Client: The target is the Secretion system C-terminal sorting domain-containing protein from Robiginitalea.

Target sequence: MKQIYLLLFFMGTFGLAAQQTDAVAGSGEARIRLHPNPATANVVYIESDSAAPKTVRVYDLFGKVVLERRLSGDALAIDLLVPGVYMVRVEQKGRYATKKLVVR

Starting nanobody: QVQLAETGGGLVQPGGARTLSCAASESISRFFLIGWYRQAPGKPRELVAEIFLFGKKIYGDSLKGRFTISRDNAANTVNLQMNNLAPEDTALYYCNAEELTEDDVDSYWGQGTQVTVSS

Predicted starting complex, target first:
């Protein structure tokens, strides 16, 4: 009973009333991790709780898609990105997450 | 505290048209990105269309030409015009809004509105 309530509470109410943080931030798929961030090299890693392929789109602050990839692993090459702030949209198994990426 | 409400769903005949509307409890100018997604029974959720604050639009690959997303600042809504509907378009349609914050991105989802195209 406690385990079921904890799971339902985290999943069912995660984005609603219990979160006074920006932590509904990005998704109910809070298991997407993007690192290193800030990025100082030409690769970042997008980690999740699933081995399924990821569709990744990177947007600049003007809404231009500057990078689009389908990844079977975690590594995203970012050598084409100039320094700046980007949004990284990740889709995996019909679940979506968006992360801020700072490239230096 | 952001709430999104979808309207405009319902039953429609094949070949018909519908406009879905996403109303936000906050100004839609607060969100860098607002989009429509859909999920049919037994299938993964998929992007239908999204619109950036400055008007750039992106459509899902299988939906080009039949669907149009638009922003209505006066009504504070983001709308999805759907034309030439087919049974394959039957799904629960969700609004998503995203805000760039100091630390990351905040994402908000509506409860969805059902569109059913009769066979």
């Amino acid at each position: 009973m406690k385990q079921i309530y904890l799971l339902l509470f985290f999943m069912g109410t995660f984005g609603l009333a219990a979160q006074q943080t920006d932590a509904v931030a990005g998704s109910g798929e809070a298991r997407i991790r993007l690192h290193p961030n800030p990025a100082t090299a030409n690769v970042v890693y997008i980690e999740s709780d699933s081995a399924a392929p990821k569709t990744v789109r990177v947007y600049d602050l003007f809404g231009k898609v500057v990078l689009e990839r389908r990844l079977s692993g975690d590594a995203l090459a970012i050598d084409l990105l100039v320094p700046g702030v980007y949004m990284v949209r990740v889709e995996q198994k019909g679940r979506y997450a968006t992360k801020k990426l700072v490239v230096r | 505290q952001v709430q999104l409400a979808e309207t405009g769903g319902g039953l429609v005949q094949p070949g018909g048209a519908r406009t879905l509307s996403c109303a936000a409890s906050e100004s839609i100018s607060r969100f860098f990105l607002i989009g429509w997604y859909r999920q049919a029974p037994g299938k993964p959720r998929e992007l239908v269309a999204e619109i950036f604050l400055f008007g750039k639009k992106i459509y899902g690959d299988s939906l080009k030409g039949r669907f149009t997303i638009s922003r209505d600042n006066a009504a504070n809504t983001v709308n999805l015009q759907m034309n030439n509907l087919a049974p394959e378009d039957t799904a629960l349609y969700y609004c998503n809004a995203e805000e760039l914050t100091e630390d990351d991105v905040d994402s908000y989802w509506g409860q969805g509105t059902q569109v059913t195209v009769s066979s």

Consultant: Every structure and every effect on binding described here comes from computation, not experiment.

Client: Numbering sequentially along each chain, the first design changes the binder's L to I at position 100, D to K at 103, D to P at 104 and D to E at 106. Stronger binder, weaker, or no change?

Consultant: Much weaker, by prediction, with no reliable placement on the target. In the parent, the current best design, L100 rests against target K100, while D104 forms a salt bridge with target K99 and a hydrogen bond to the target K100 backbone. Proline can supply neither bond, though any of the four changes could contribute.

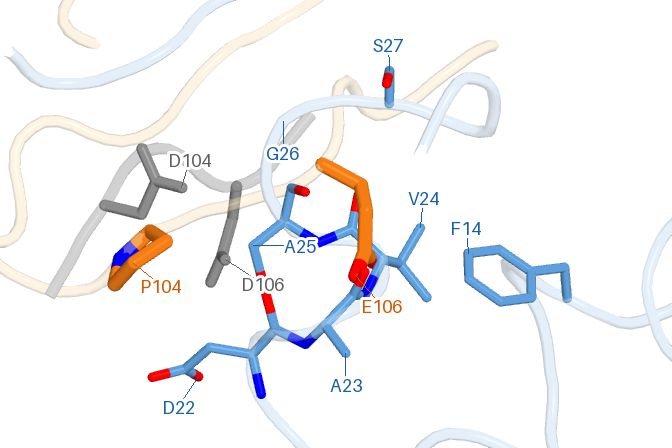
D to P at 104 and D to E at 106, overlaid on the parent's pose near target D22 to S27, with old side chains gray, new ones orange and target residues blue. These views use one predicted model apiece and draw its polar contacts as dashes; the text goes by what most predictions agree on, which may be fewer bonds.

Client: Suppose we swap D to N at position 106 alone. Is that an upgrade?

Consultant: More of a predicted wash. The pose shifts, but neither residue keeps steady contact with the target, so this CDR3 charge seems dispensable.

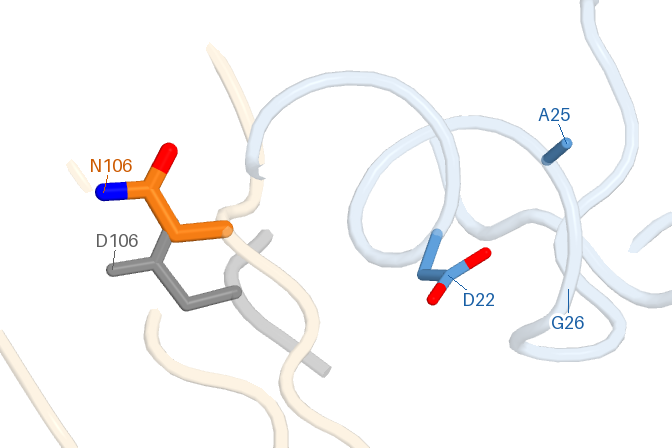
D to N at 106, with target D22, A25 and G26.

Client: Would F to L at position 32, L to H at 100 and S to D at 107 be a step backward?

Consultant: Yes, predicted binding worsens sharply, and the pose becomes uncertain. The parent's F32, in CDR1, lies against the greasy target L61 and M87, while S107 only grazes target V24. Polar histidine may be a poor substitute for L100, but the changes can't be separated.

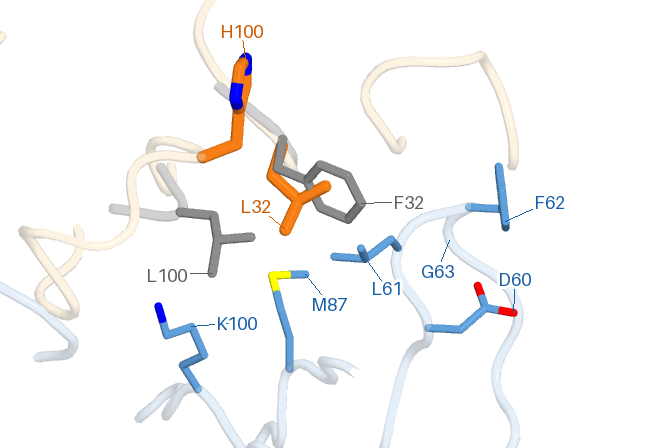
F to L at 32 and L to H at 100, overlaid on the parent's pose by target L61, M87 and K100.

Client: True or false: with E to N at position 98, V to I at 105 and S to Q at 107, the design binds about like the parent.

Consultant: True, as modelled. N98 gives up the salt bridge to target R89 but keeps the hydrogen bond to target T98. I105 adds contact with target M87 and K99, and Q107 bonds to the target Y96 backbone, which binder L47 lets go as the pose shifts. Gains and losses may cancel, and the parent stays.

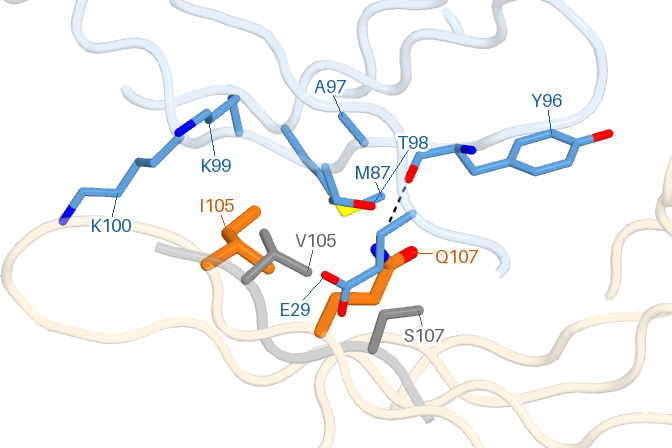
V to I at 105 and S to Q at 107, with target M87 and Y96 to K100.

Client: Upgrade or downgrade: F to I at position 32, E to D at 50, K to L at 56 and D to N at 103?

Consultant: A predicted downgrade. I32 touches target M87 but not L61. In CDR2, the shorter D50 keeps the salt bridge to target R89 but loses the hydrogen bond to target Y59. Positions 56 and 103 make much the same contacts, while binder L47 and D104 lose backbone hydrogen bonds, so the cost may be spread out.

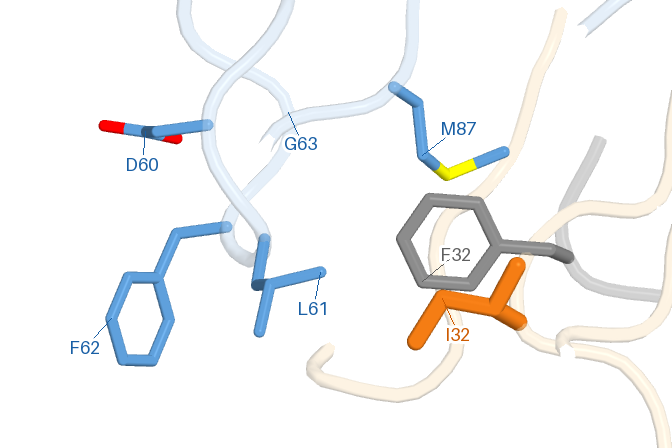
F to I at 32, with target L61 and M87.

Client: How does K to Q at position 56 compare with the parent?

Consultant: It probably matches it. Both side chains lie against target G63 despite a shift in pose, suggesting the positive charge adds little. The parent stands.

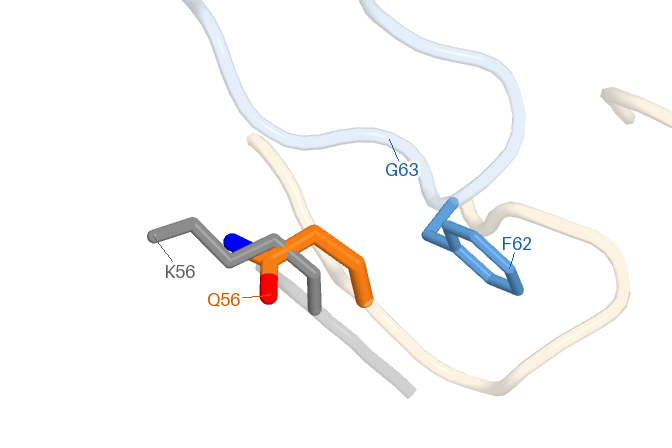
K to Q at 56, with target F62 and G63.

Client: Take F to L at position 32, F to W at 52 and S to Q at 107. Stronger, weaker or unchanged?

Consultant: Predicted stronger, and this becomes the parent. In CDR2, F52 touches target Y59 and G63, whereas W52 also reaches L61, F62 and M87. The broader ring plausibly covers more of this hydrophobic patch, though no design isolates it. L32 keeps only target M87, and Q107 brushes target Y96 to T98. In the shifted pose, binder L100 gains target L61 and V105 gains target M87, while binder Y37, L47 and E50 each lose a hydrogen bond.

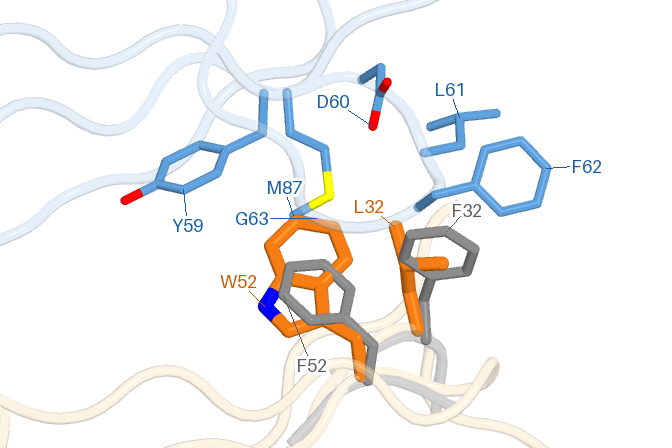
F to W at 52 and F to L at 32, with the old binder overlaid on the new pose by target Y59 to G63 and M87.

Client: Suppose we put in E to T at position 50, E to D at 98 and L to P at 100. An upgrade?

Consultant: No, a large predicted downgrade, without a dependable pose. Both parent glutamates pair with target R89. Threonine has no charge and aspartate has less reach, while proline constrains CDR3 where leucine meets target L61 and K100. Any of these could matter.

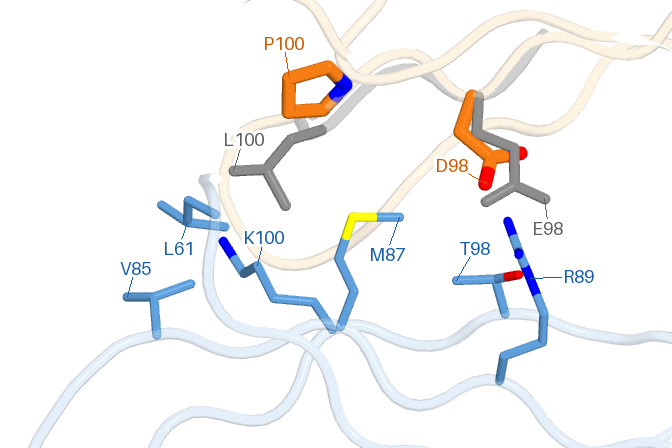
L to P at 100 and E to D at 98, overlaid on the parent's pose by target L61, R89 and K100.

Client: Is it a step backward to change W to K at position 52, E to D at 98 and D to L at 104?

Consultant: Yes, a long one in the prediction, which finds no settled complex. Lysine brings charge to the hydrophobic patch W52 covers, and leucine cannot replace D104's salt bridge to target K99. Both look costly, and the shortened acid at 98 may add to that.

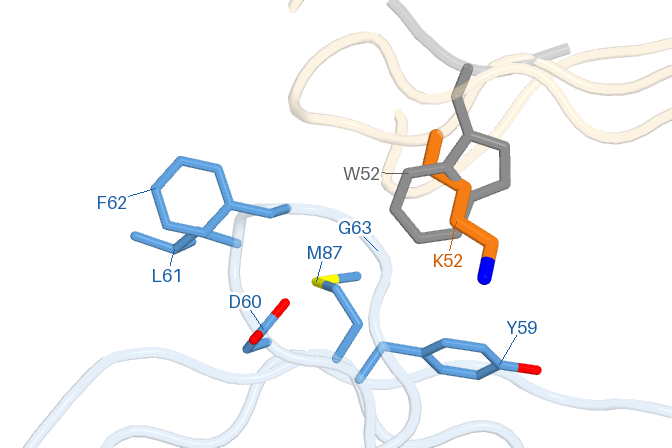
W to K at 52, with target Y59 to G63 and M87.

Client: True or false: E to N at position 50, I to N at 58, L to F at 100 and D to R at 103 leave binding about the same.

Consultant: False; predicted binding is far worse. N50 loses the target R89 salt bridge, N58 loses a faint contact, and R103 still only skims target K100. F100 adds target V85 and M87, but the pose moves, and binder Y37 and E98 lose packing even as Y37 regains its bond to target R89. Touching more residues need not mean fitting better.

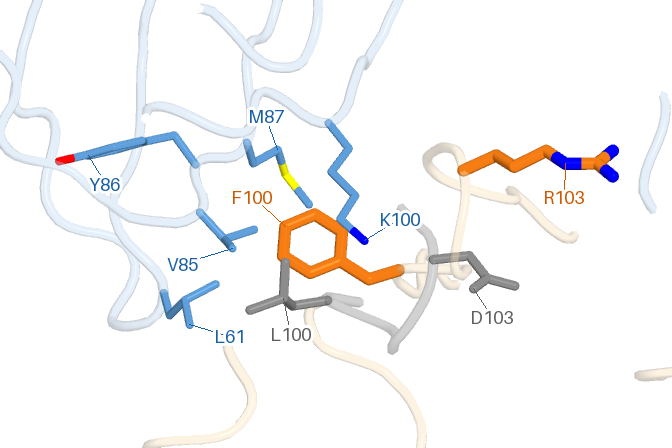
L to F at 100 and D to R at 103, with target L61, V85, M87 and K100.

Client: Is V to I at position 105, by itself, an upgrade or a downgrade?

Consultant: A predicted upgrade, and it is carried forward. Both residues sit against target M87, K99 and K100, and isoleucine actually drops target T98. Its extra carbon may fill the space better, but the contacts alone don't explain the gain.

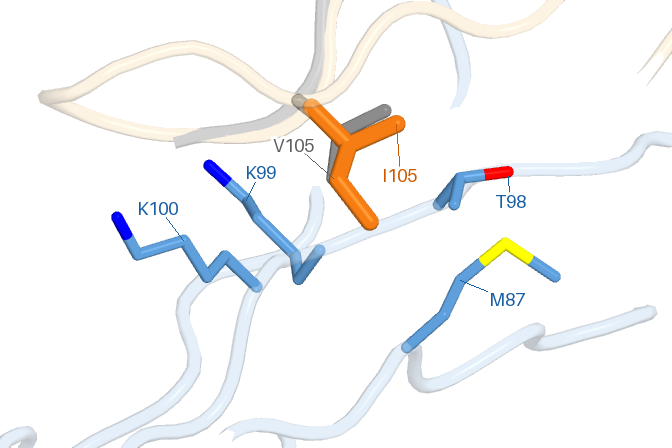
V to I at 105, with target M87 and T98 to K100.

Client: Evaluate L to W at position 32, E to D at 98 and T to Y at 101.

Consultant: The design probably falls far below the parent, and its placement is unresolved. Tryptophan may crowd target L61 and M87, where leucine now fits. T101 bonds to target K100 through its backbone, which tyrosine could also do. Aspartate at 98 is again in a poor design, but never alone.

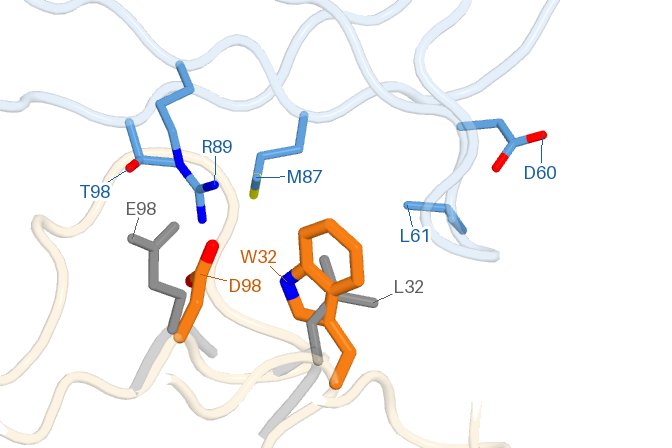
L to W at 32 and E to D at 98, overlaid on the parent's pose by target L61, M87 and R89.

Client: Sort F to M at position 54: stronger, weaker or no change?

Consultant: No real change is predicted, so F54 stays. Either CDR2 residue leans on target F62, suggesting that contact needs no aromatic ring.

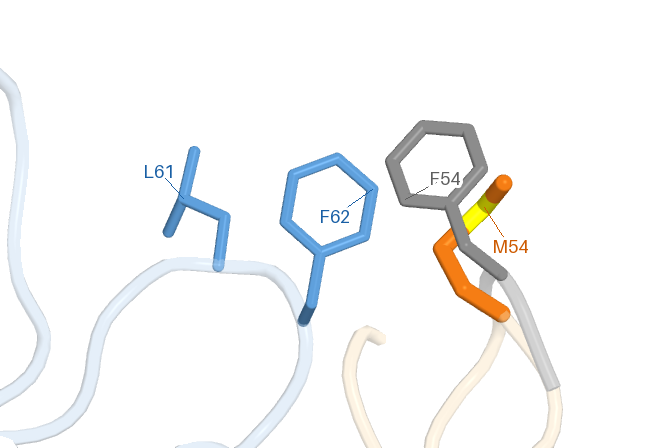
F to M at 54, with target L61 and F62.

Client: Suppose we try L to I at position 32, L to T at 100, T to K at 101 and D to Y at 103. An upgrade?

Consultant: No, a steep downgrade as computed. I32 loses target L61, and the small, polar T100 leaves both target L61 and K100. K101 keeps the backbone bond, and Y103 makes only glancing contact. The pose shifts, costing binder L33 its contact with target M87 and D104 its hydrogen bond. Uncovering target L61 is a plausible cause.

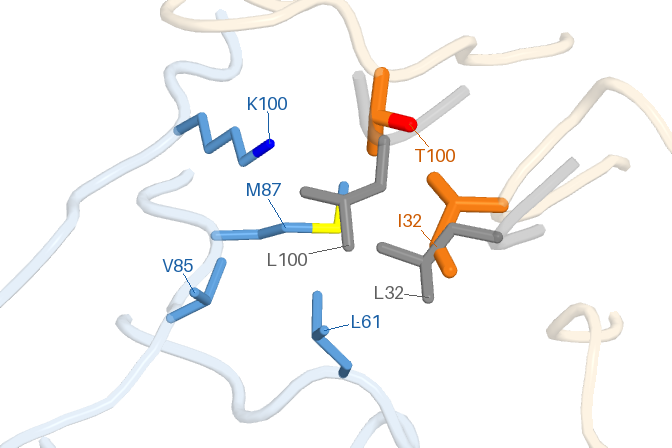
L to I at 32 and L to T at 100, with target L61, M87 and K100.

Client: Would E to L at position 50, F to Y at 54, E to I at 102 and I to V at 105 set us back?

Consultant: Yes, predicted binding worsens greatly. L50 cannot pair with the charge of target R89, and V105 undoes an earlier gain. Y54 and I102 keep their predecessors' contacts. Binder L47 and I58 gain contacts while L33 loses one, but I suspect the missing salt bridge weighs more.

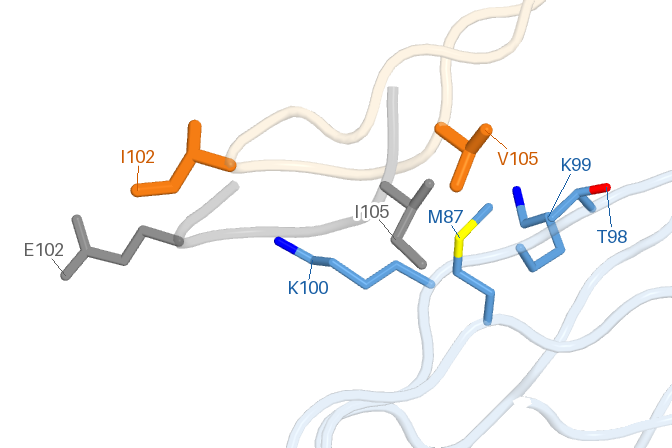
I to V at 105 and E to I at 102, with target M87 and T98 to K100.

Client: True or false: Q to Y at position 107 binds about like the parent.

Consultant: False; it is predicted to bind worse. Glutamine lightly touches the target strand from Y96 to T98, whereas tyrosine contacts and hydrogen bonds to target E29 in a loop. That new bond doesn't explain the loss; perhaps the ring suits this spot less well.

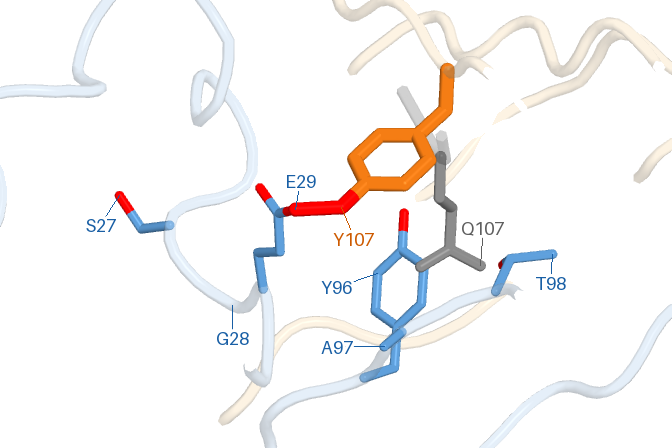
Q to Y at 107, with target E29 and Y96 to T98.

Client: Upgrade or downgrade: L to S at position 33, K to I at 57, E to N at 98 and E to D at 102?

Consultant: A predicted upgrade, and the new parent. S33 largely withdraws from target M87, while N98 picks it up, keeping the bond to target T98 but surrendering the R89 salt bridge. I57 stays off the interface, and D102 keeps its backbone bond. Binder Q107 now bonds to the target Y96 backbone, and W109 engages target S27 and G28. These additions may explain the gain, but no single change can take credit.

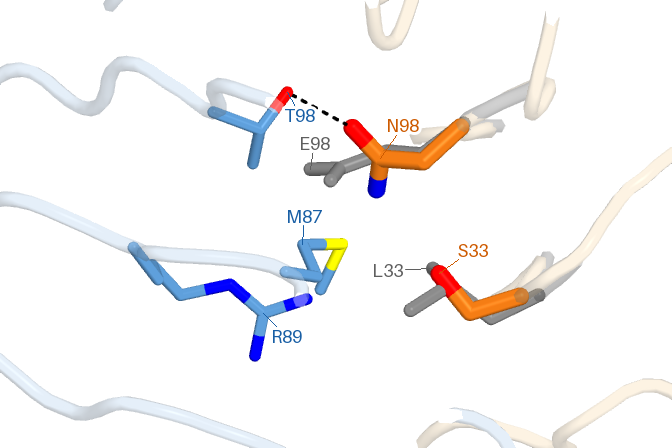
E to N at 98 and L to S at 33, with the old binder overlaid on the new pose by target M87, R89 and T98.

Client: How do E to Q at position 50, L to I at 100 and D to G at 104 compare with the parent?

Consultant: They probably underperform it badly, with no trustworthy pose. Glutamine and glycine remove the acids that pair with target R89 and K99, and isoleucine reshapes the side chain against target L61 and K100. Losing both salt bridges is a likely reason.

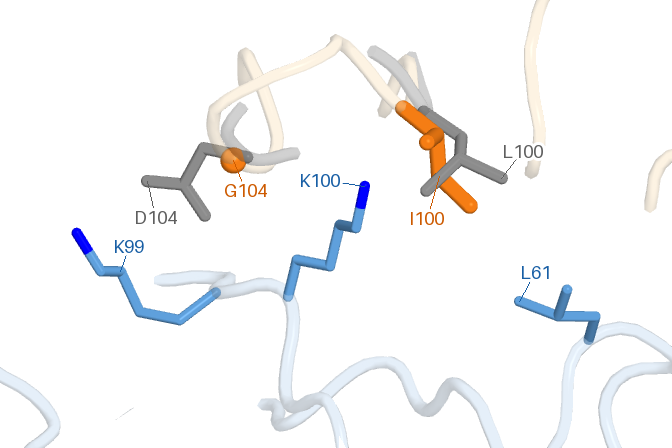
L to I at 100 and D to G at 104, overlaid on the parent's pose by target L61, K99 and K100.

Client: Which design is best overall?

Consultant: The one carrying L32, S33, W52, I57, N98, D102, I105 and Q107. It is predicted to bind far better than the start, with a confidently modelled interface.

Final sequence: QVQLAETGGGLVQPGGARTLSCAASESISRFLSIGWYRQAPGKPRELVAEIWLFGKIIYGDSLKGRFTISRDNAANTVNLQMNNLAPEDTALYYCNANELTDDDIDQYWGQGTQVTVSS

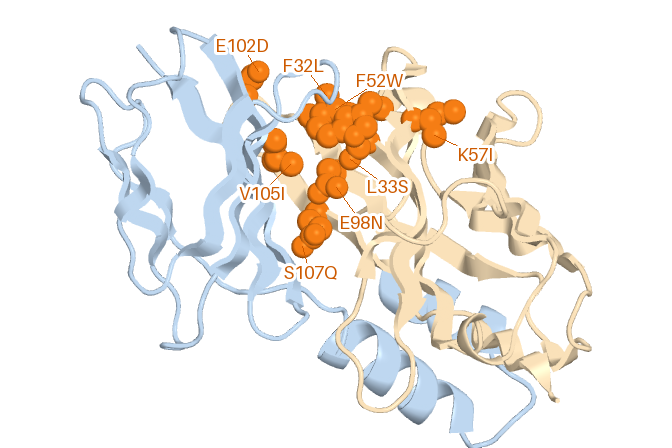
The whole final complex, with the target pale blue, the binder pale orange and side chains that differ from the start as orange spheres.

Client: So what does this target want from a binder?

Consultant: The predictions favor hydrophobic cover for the target's Y59 to G63 stretch and M87, supplied by binder W52, L32, L100 and I105. They also favor acids at binder positions 50 and 104, facing target R89 and K99. Binder 101 and 102 hold target K100 through their backbones, N98 bonds to target T98, and framework Y37, R45 and W109 gather around target Y96. Binder 54, 56 and 106 tolerate the substitutions tried.

Avoid tyrosine at 107 and a return to valine at 105. Be wary of aspartate at 98, lysine at 52, or replacing E50, L100 or D104: every such design has weaker predicted binding, though each also carries other changes.